# A nanobody against ClpS, substitution by substitution

Our starting design was a 125-residue nanobody modelled against ClpS, the adapter protein of the ATP-dependent Clp protease.

Target: MSESQVKENIRPVLDIEPPRDYKVIYLNDEVTTYEFVIESLLNVFNYDEDDAREKSLEINDEGAGVVAVLPFEIAEQKGVEVLMSARNHGYPLEVKLESN

Starting nanobody: QVQLVESGGGSVQAGGSLRLSCAASGSISSFYVLGWFRQAPGKEREGVAALIRESGGTYYADSVKGRFTVSLDNAKNTVYLQMNSLKPEDTALYYCAAIDKPLVDYSGGSAKVYWGQGTQVTVSA

Backbone model:
Amino acid sequence: MSESQVKENIRPVLDIEPPRDYKVIYLNDEVTTYEFVIESLLNVFNYDEDDAREKSLEINDEGAGVVAVLPFEIAEQKGVEVLMSARNHGYPLEVKLESN
Amino acid sequence: QVQLVESGGGSVQAGGSLRLSCAASGSISSFYVLGWFRQAPGKEREGVAALIRESGGTYYADSVKGRFTVSLDNAKNTVYLQMNSLKPEDTALYYCAAIDKPLVDYSGGSAKVYWGQGTQVTVSA
Repeated sequence: MSESQVKENIRPVLDIEPPRDYKVIYLNDEVTTYEFVIESLLNVFNYDEDDAREKSLEINDEGAGVVAVLPFEIAEQKGVEVLMSARNHGYPLEVKLESN
Repeated sequence: QVQLVESGGGSVQAGGSLRLSCAASGSISSFYVLGWFRQAPGKEREGVAALIRESGGTYYADSVKGRFTVSLDNAKNTVYLQMNSLKPEDTALYYCAAIDKPLVDYSGGSAKVYWGQGTQVTVSA
């Protein structure tokens, strides 16, 4: 039957493993306010207000919540931004990264 | 026990440049993140720039991207913030900050953030 050629640039792209993503995880605590968590989700992760409120409740109810899944360097950048902001406000919020 | 000491602040006209330095009393190699915050009069302290020591990755607030550069000199145990094209809105007390633990692989304990005392930057119109 007829030969078909797959373009070389398509094949190399299709054979590449996707970049490894990391979960950005907030850990619940009894001091960090809902307001801070909501604002961090809006400002750092571009949540809309309803999604940020829902995620904040999830973190409180479950003890932790995945707020984003991102390539490592972006996840690290955003996690560091939140952690430093939390400590700047005197909050003990912990932000962790785990491989997805 | 760890002390961070900022220097290099001062007054400059809009469009000017300043370089801030942050020297650590301990080895800077013991920190995971080194960064800069600022607090303008009547405002809360905000993040400006950060550097991840091992990877060399850098991060900037949108308001300073393209104008500010954070860098590290391991030999001098010092982190720098080069501030170009300064605007009156950049007027603030600038703090050096450091985080002692990586964020990957939860290992227990809280990450500590260490703060300097601040150096004043004033940009006149």

Numbering runs sequentially along each chain, without an antibody scheme. The nanobody's CDR1, CDR2 and framework lay against the target's helical surface from E76 to N88, while CDR3 reached across to the strand from E94 to L97.

All structures and binding outcomes here were computed, and none was measured. Each candidate was made from, and compared with, the best design so far, which we'll call the baseline.

## 1. Y32K + I52H + Y106E

We began with the binder's Y32, which hydrogen-bonded to target E76, I52, which leaned on E76 too, and Y106, which rested on target K96. Predicted binding was weaker than the baseline's. The model could not place this candidate reliably, so any benefit of offering opposite charges went unseen.

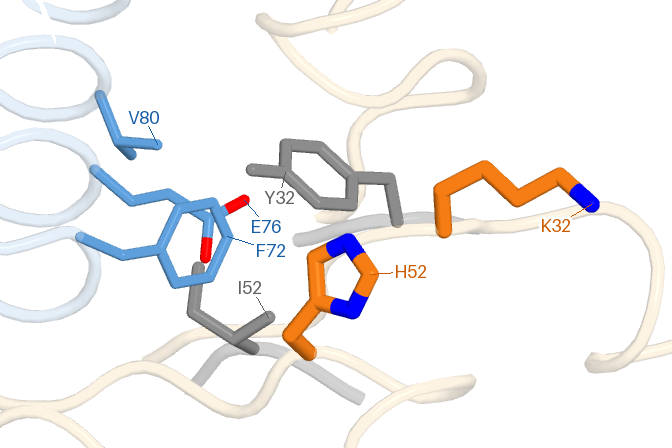
I52H and Y32K near target F72, E76 and V80, with old side chains gray, new ones orange and target residues blue. Here and below, any dashes link polar atoms that lie close in one sampled model; the text follows the consensus of the predictions, so the two can differ.

## 2. V33A + L103P

V33 touched target V80. L103 nestled against target G79, V80 and L97 and hydrogen-bonded to L97, backbone to backbone. The pair weakened predicted binding. The pose was uncertain, but alanine offers less surface, and proline may have disrupted the backbone pairing.

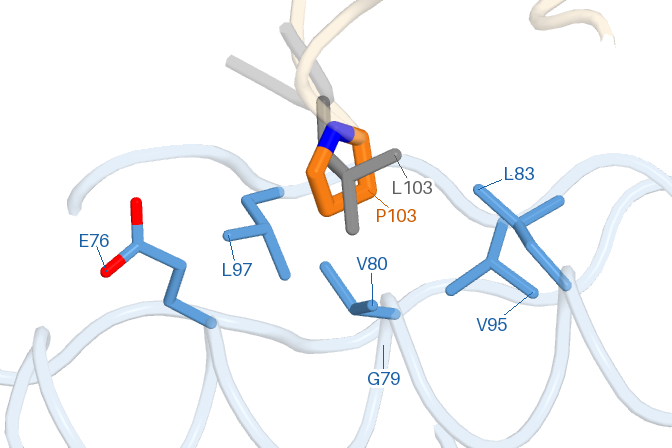
L103P among target G79, V80, L83 and L97.

## 3. I52F + L103G

Here I52 sat against target E76, and L103 lay between the target's helix and strand. This candidate likely ranked far below the baseline as a binder. No dependable pose emerged. Glycine plausibly left leucine's space empty, though the bulkier phenylalanine could also have contributed.

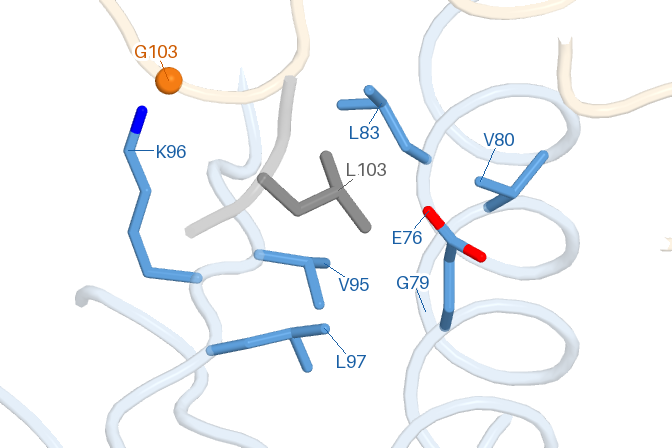
L103G near target G79, V80 and L97, with the variant laid onto the earlier design's pose.

## 4. S55T + L103V + D105G

S55 only grazed target E76, and D105 grazed L97, against which L103 sat firmly. Binding probably deteriorated sharply. With no trustworthy pose, we could only suspect valine's shorter reach or a loop loosened by glycine.

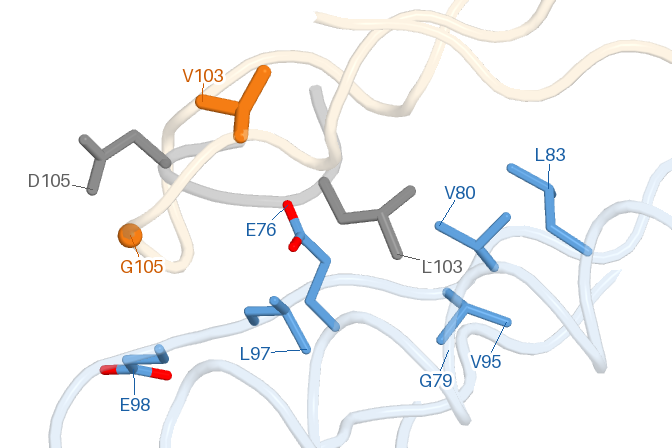
L103V and D105G near target V80, L97 and E98.

## 5. Y106R

This substitution replaced the CDR3 tyrosine lying on target K96. Predicted binding was on par with the baseline's. Arginine found no lasting partner, suggesting that the ring's contact had contributed little in this design.

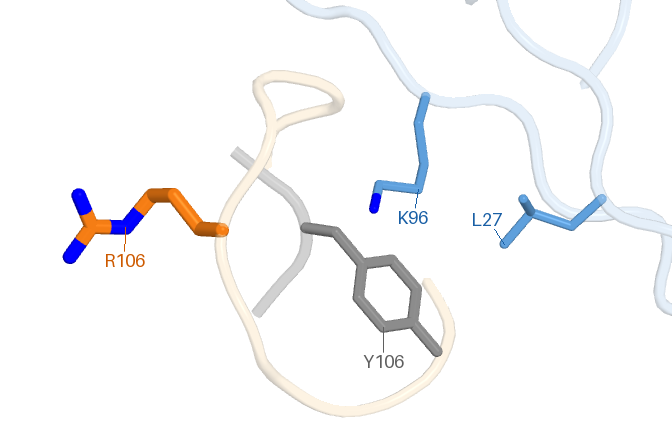
Y106R beside target L27 and K96.

## 6. Y106G + S110R

Y106 touched target K96, and S110 hydrogen-bonded to target E94. Relative to the baseline, predicted binding was essentially unchanged. Glycine lost the contact, while arginine lay along target P92 and E94 and bonded to P92's backbone. Both positions seemed tolerant, although a gain might have offset a loss.

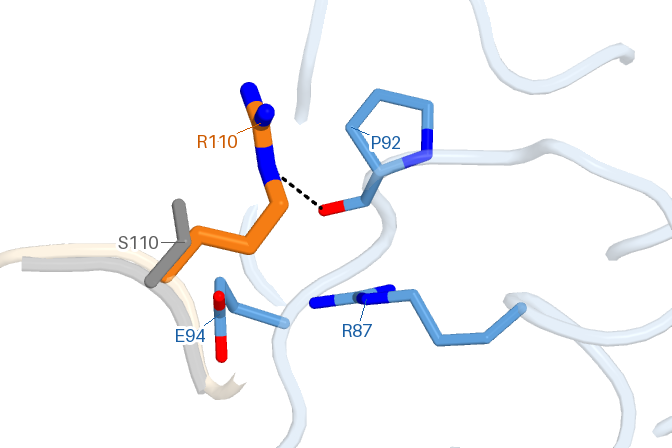
S110R near target R87, P92 and E94.

## 7. G57S + S110P

G57, in CDR2, had no regular target contact, while S110 had its hydrogen bond to target E94. This candidate's predicted binding was stronger, and it became the baseline.

S57 stayed clear of the target, and P110 rested against E94. The binder's D105 gained a backbone hydrogen bond to target K96, though its K101 also approached that like charge. Proline may have steadied CDR3, but neither substitution was tested alone.

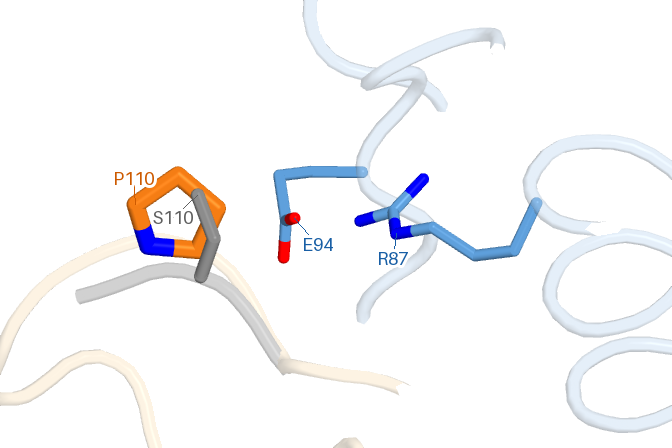
S110P beside target R87 and E94.

## 8. G35I + Y106D + V113L

G35 had no lasting target contact, Y106 lay on target K96, and V113 touched target R87. The trio greatly weakened predicted binding. The pose was unresolved. One possibility was that isoleucine, replacing a glycine, crowded the nanobody's own fold.

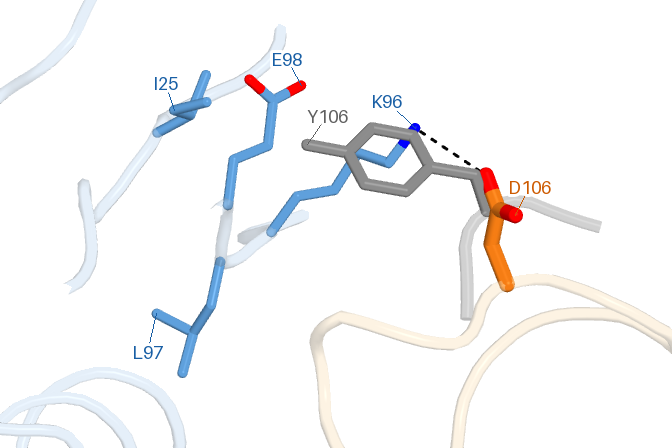
Y106D near target I25, K96, L97 and E98.

## 9. D105S

D105 held target K96 through a backbone hydrogen bond. With serine, the binder likely ranked alongside the baseline, which stayed in place. The bond survived, and the binder's Y106 gained another to target E98. Aspartate's charge appeared dispensable, as we might expect for a backbone contact.

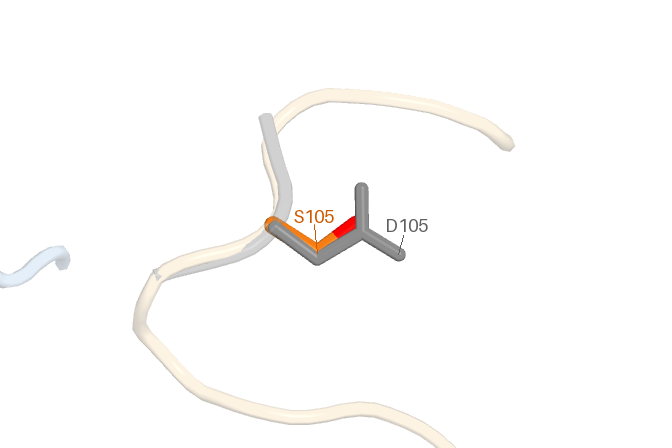
D105S, with no target residue close enough to be drawn.

## 10. Y32F + Y106R

Y32 touched target E76 and V80 and hydrogen-bonded to E76, while Y106 lay on target K96. Binding probably deteriorated.

Phenylalanine kept the packing but lost the hydrogen bond. Arginine formed a salt bridge with target E94 and bonded to V95's backbone, while the binder's D105 lost its bond to K96. Y106R had been neutral earlier, which cast suspicion on the missing hydroxyl, although the baseline had since changed.

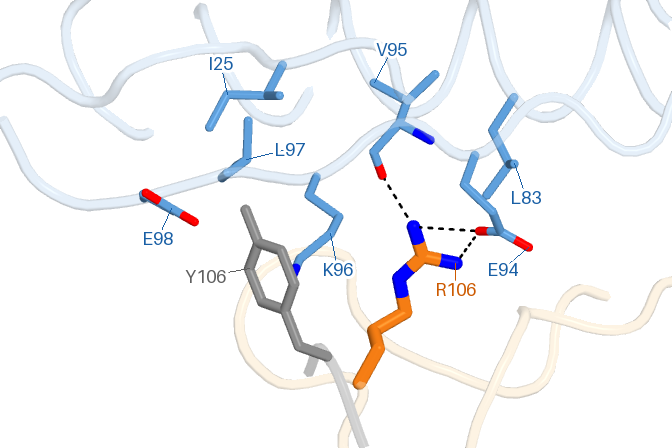
Y106R near target E94, V95 and K96.

## 11. L103P + Y106F

L103 touched target G79 and V80 and paired with L97, and Y106 rested on target K96. Predicted binding was much worse than the baseline's.

Phenylalanine lay against E94 and K96, but proline merely brushed the strand. The backbone bonds to both L97 and K96 disappeared, suggesting that the loop had lost its grip there.

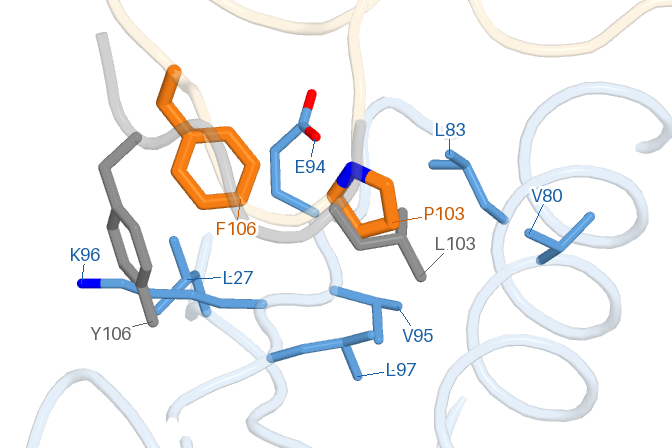
L103P and Y106F near target V80, E94, K96 and L97.

## 12. Y32I + Y59R + L103M

Y32 bonded to target E76, Y59 leaned on target Q77, and L103 sat against V80 and L97. Relative to the baseline, predicted binding fell steeply. No reliable pose was found, and with all three CDRs altered, we could not judge methionine on its own.

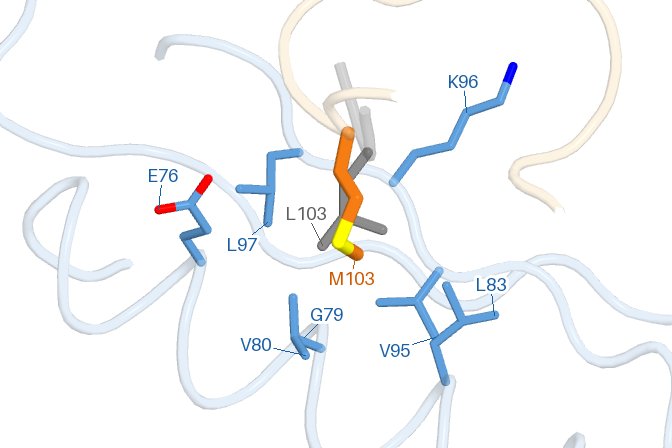
L103M among target G79, V80, L83 and L97.

## 13. A50L + Y59H + I99Q

A50 had no regular partner, Y59 touched target Q77, and I99 covered target L83 and M84. This candidate's predicted binding was far weaker. Its placement was uncertain, but a polar glutamine would plausibly suit that greasy patch poorly.

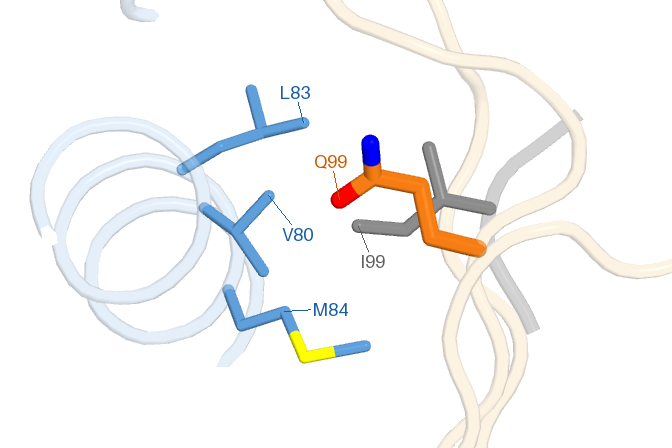
I99Q facing target V80, L83 and M84.

## 14. Y59S + K101D + V113Y

Y59 rested on target Q77, K101 sat near the like charge of target K96, and V113 touched target R87. Together these substitutions severely weakened predicted binding. The model settled on no convincing pose. Any relief from reversing the charge may have been outweighed by losing one ring and crowding in another.

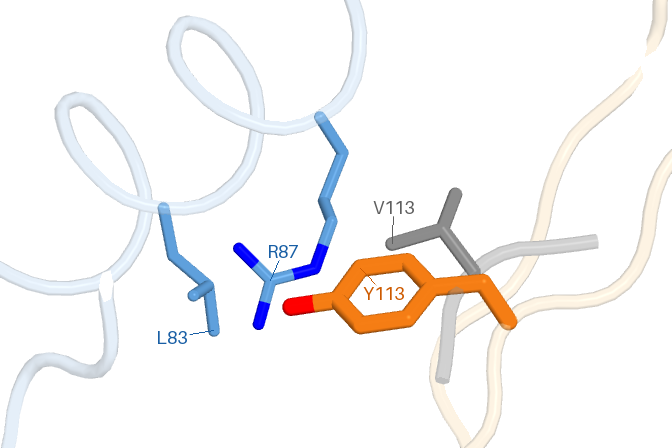
V113Y beside target L83 and R87.

## 15. Y59E + L103Y + Y106L

Y59 touched target Q77, L103 lay between G79, V80 and L97, and Y106 touched K96. This candidate likely ranked far below the baseline. Without a credible pose, we could only guess that tyrosine was too large, or that glutamate was repelled by target E76.

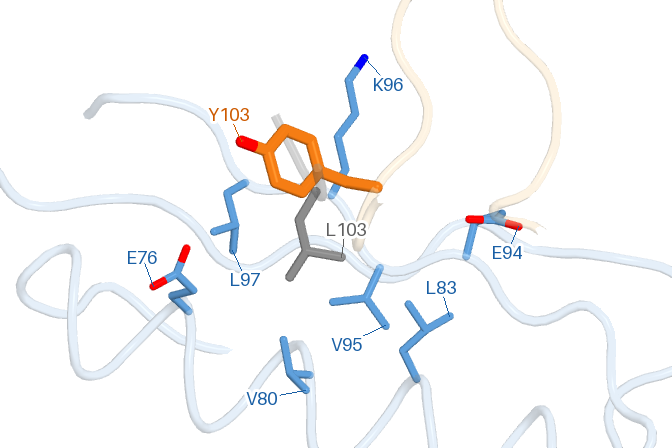
L103Y near target V80, L83 and L97.

## 16. I99L

The binder's I99 lay against target L83 and M84. With leucine, binding probably improved greatly, and this became the baseline.

Leucine touched the same residues. Meanwhile, the binder's A111 gained contact with L83 and its V113 with M84, while P110 left E94. Moving the side chain's branch outward may have let CDR3 settle more snugly on the helix.

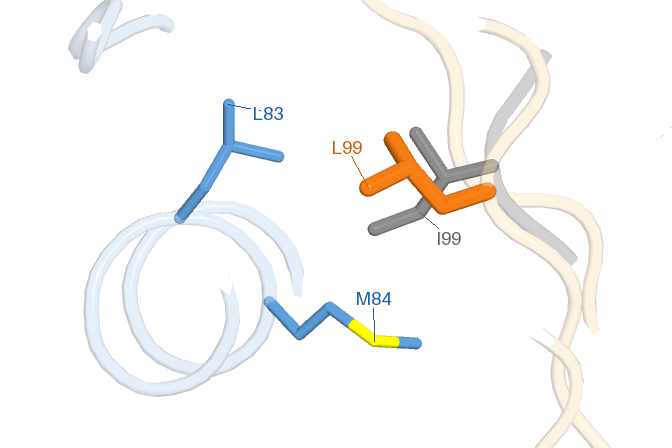
I99L against target L83 and M84.

## 17. L103V + V104W

L103 touched target G79, V80, K96 and L97, and V104 also touched L97. Predicted binding was far worse than the baseline's.

Tryptophan reached target F72. Valine touched L83 and L97 but lost G79, V80, K96 and the backbone bond to L97. Either the shorter side chain or its bulky new neighbour could have unseated the loop.

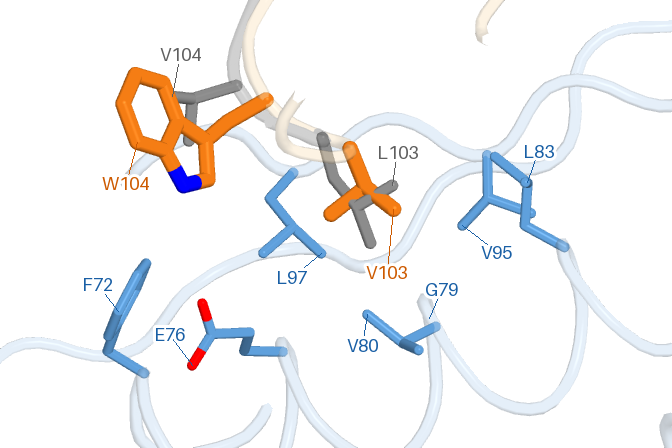
L103V and V104W near target F72, V80, L83 and L97.

## 18. E54R + D105S + A111S

E54 had no lasting contact, and D105 made a backbone bond to target K96. A111 touched target L83 and made backbone bonds to R87 and E94. Relative to the baseline, predicted binding improved, and all three were carried forward.

S111 kept those contacts and added a hydrogen bond to E94. S105 kept its bond, and R54 found no partner. The new hydroxyl at 111 offered a plausible explanation, but shedding negative charge against an acidic target might also have helped.

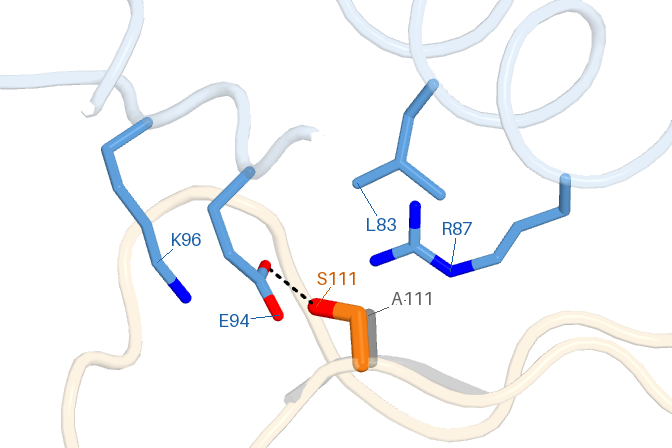
A111S near target L83, R87, E94 and K96.

## 19. S105Y + Y106I + S111T

S105 bonded to target K96, and Y106 touched K96 and hydrogen-bonded to E98. S111 engaged target L83, R87 and E94. This candidate's predicted binding was far weaker.

Y105 and T111 preserved their contacts, but I106 lost touch with the target. Farther away, the binder's V33 left target M84, and its E44 lost a bond to H89. Since Y106 had been replaceable earlier, its loss alone may not explain the drop.

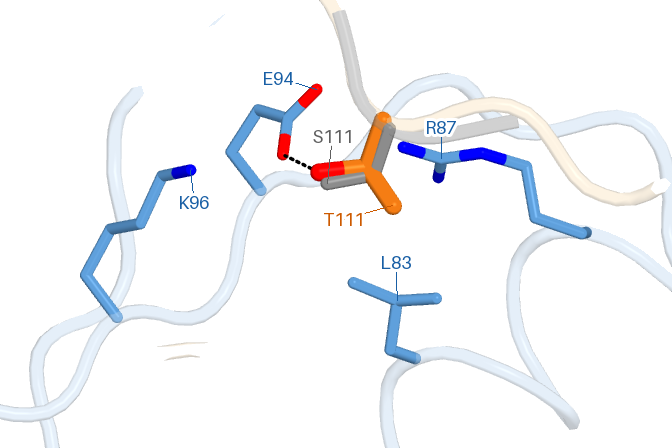
S111T near target L83, R87, E94 and K96.

## What the target wanted

The best design was candidate 18, carrying E54R + G57S + I99L + D105S + S110P + A111S. It had a confidently modelled interface and was predicted to bind far better than the start.

Final nanobody: QVQLVESGGGSVQAGGSLRLSCAASGSISSFYVLGWFRQAPGKEREGVAALIRRSGSTYYADSVKGRFTVSLDNAKNTVYLQMNSLKPEDTALYYCAALDKPLVSYSGGPSKVYWGQGTQVTVSA

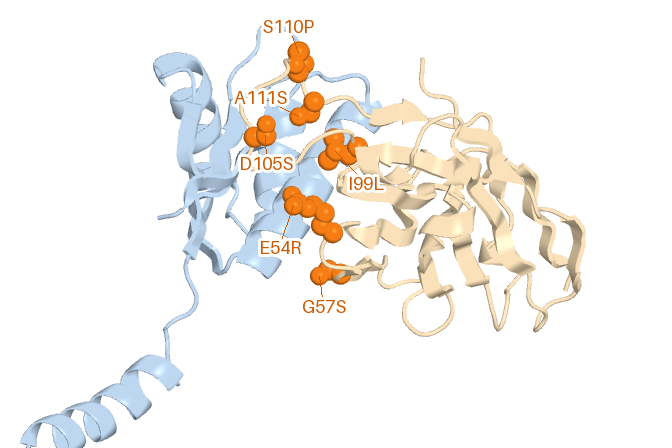
The whole final complex, with the target pale blue, the binder pale orange and side chains that differ from the start as orange spheres.

The predictions favored hydrophobic cover for target V80, L83 and M84, supplied by the binder's V33, F37, L99, L103 and V113. Leucine at 99 was the one improvement traced to a single substitution. They also favored keeping leucine at 103, with its backbone paired to target L97. Every candidate replacing it fared worse, although each carried other changes.

Around that core, the preferred design used Y32 to hydrogen-bond to target E76, Y59 to lean on Q77, R45 to hold N88 and a small polar S111 to engage E94. Position 105 accepted aspartate or serine, and 106 tolerated change early on.

With the caution that grouped substitutions demand, the predictions argued against a polar residue at 99, extra bulk at 104 or 113, removing the tyrosines at 32 and 59, and anything that pulled CDR3's backbone away from the target's strand.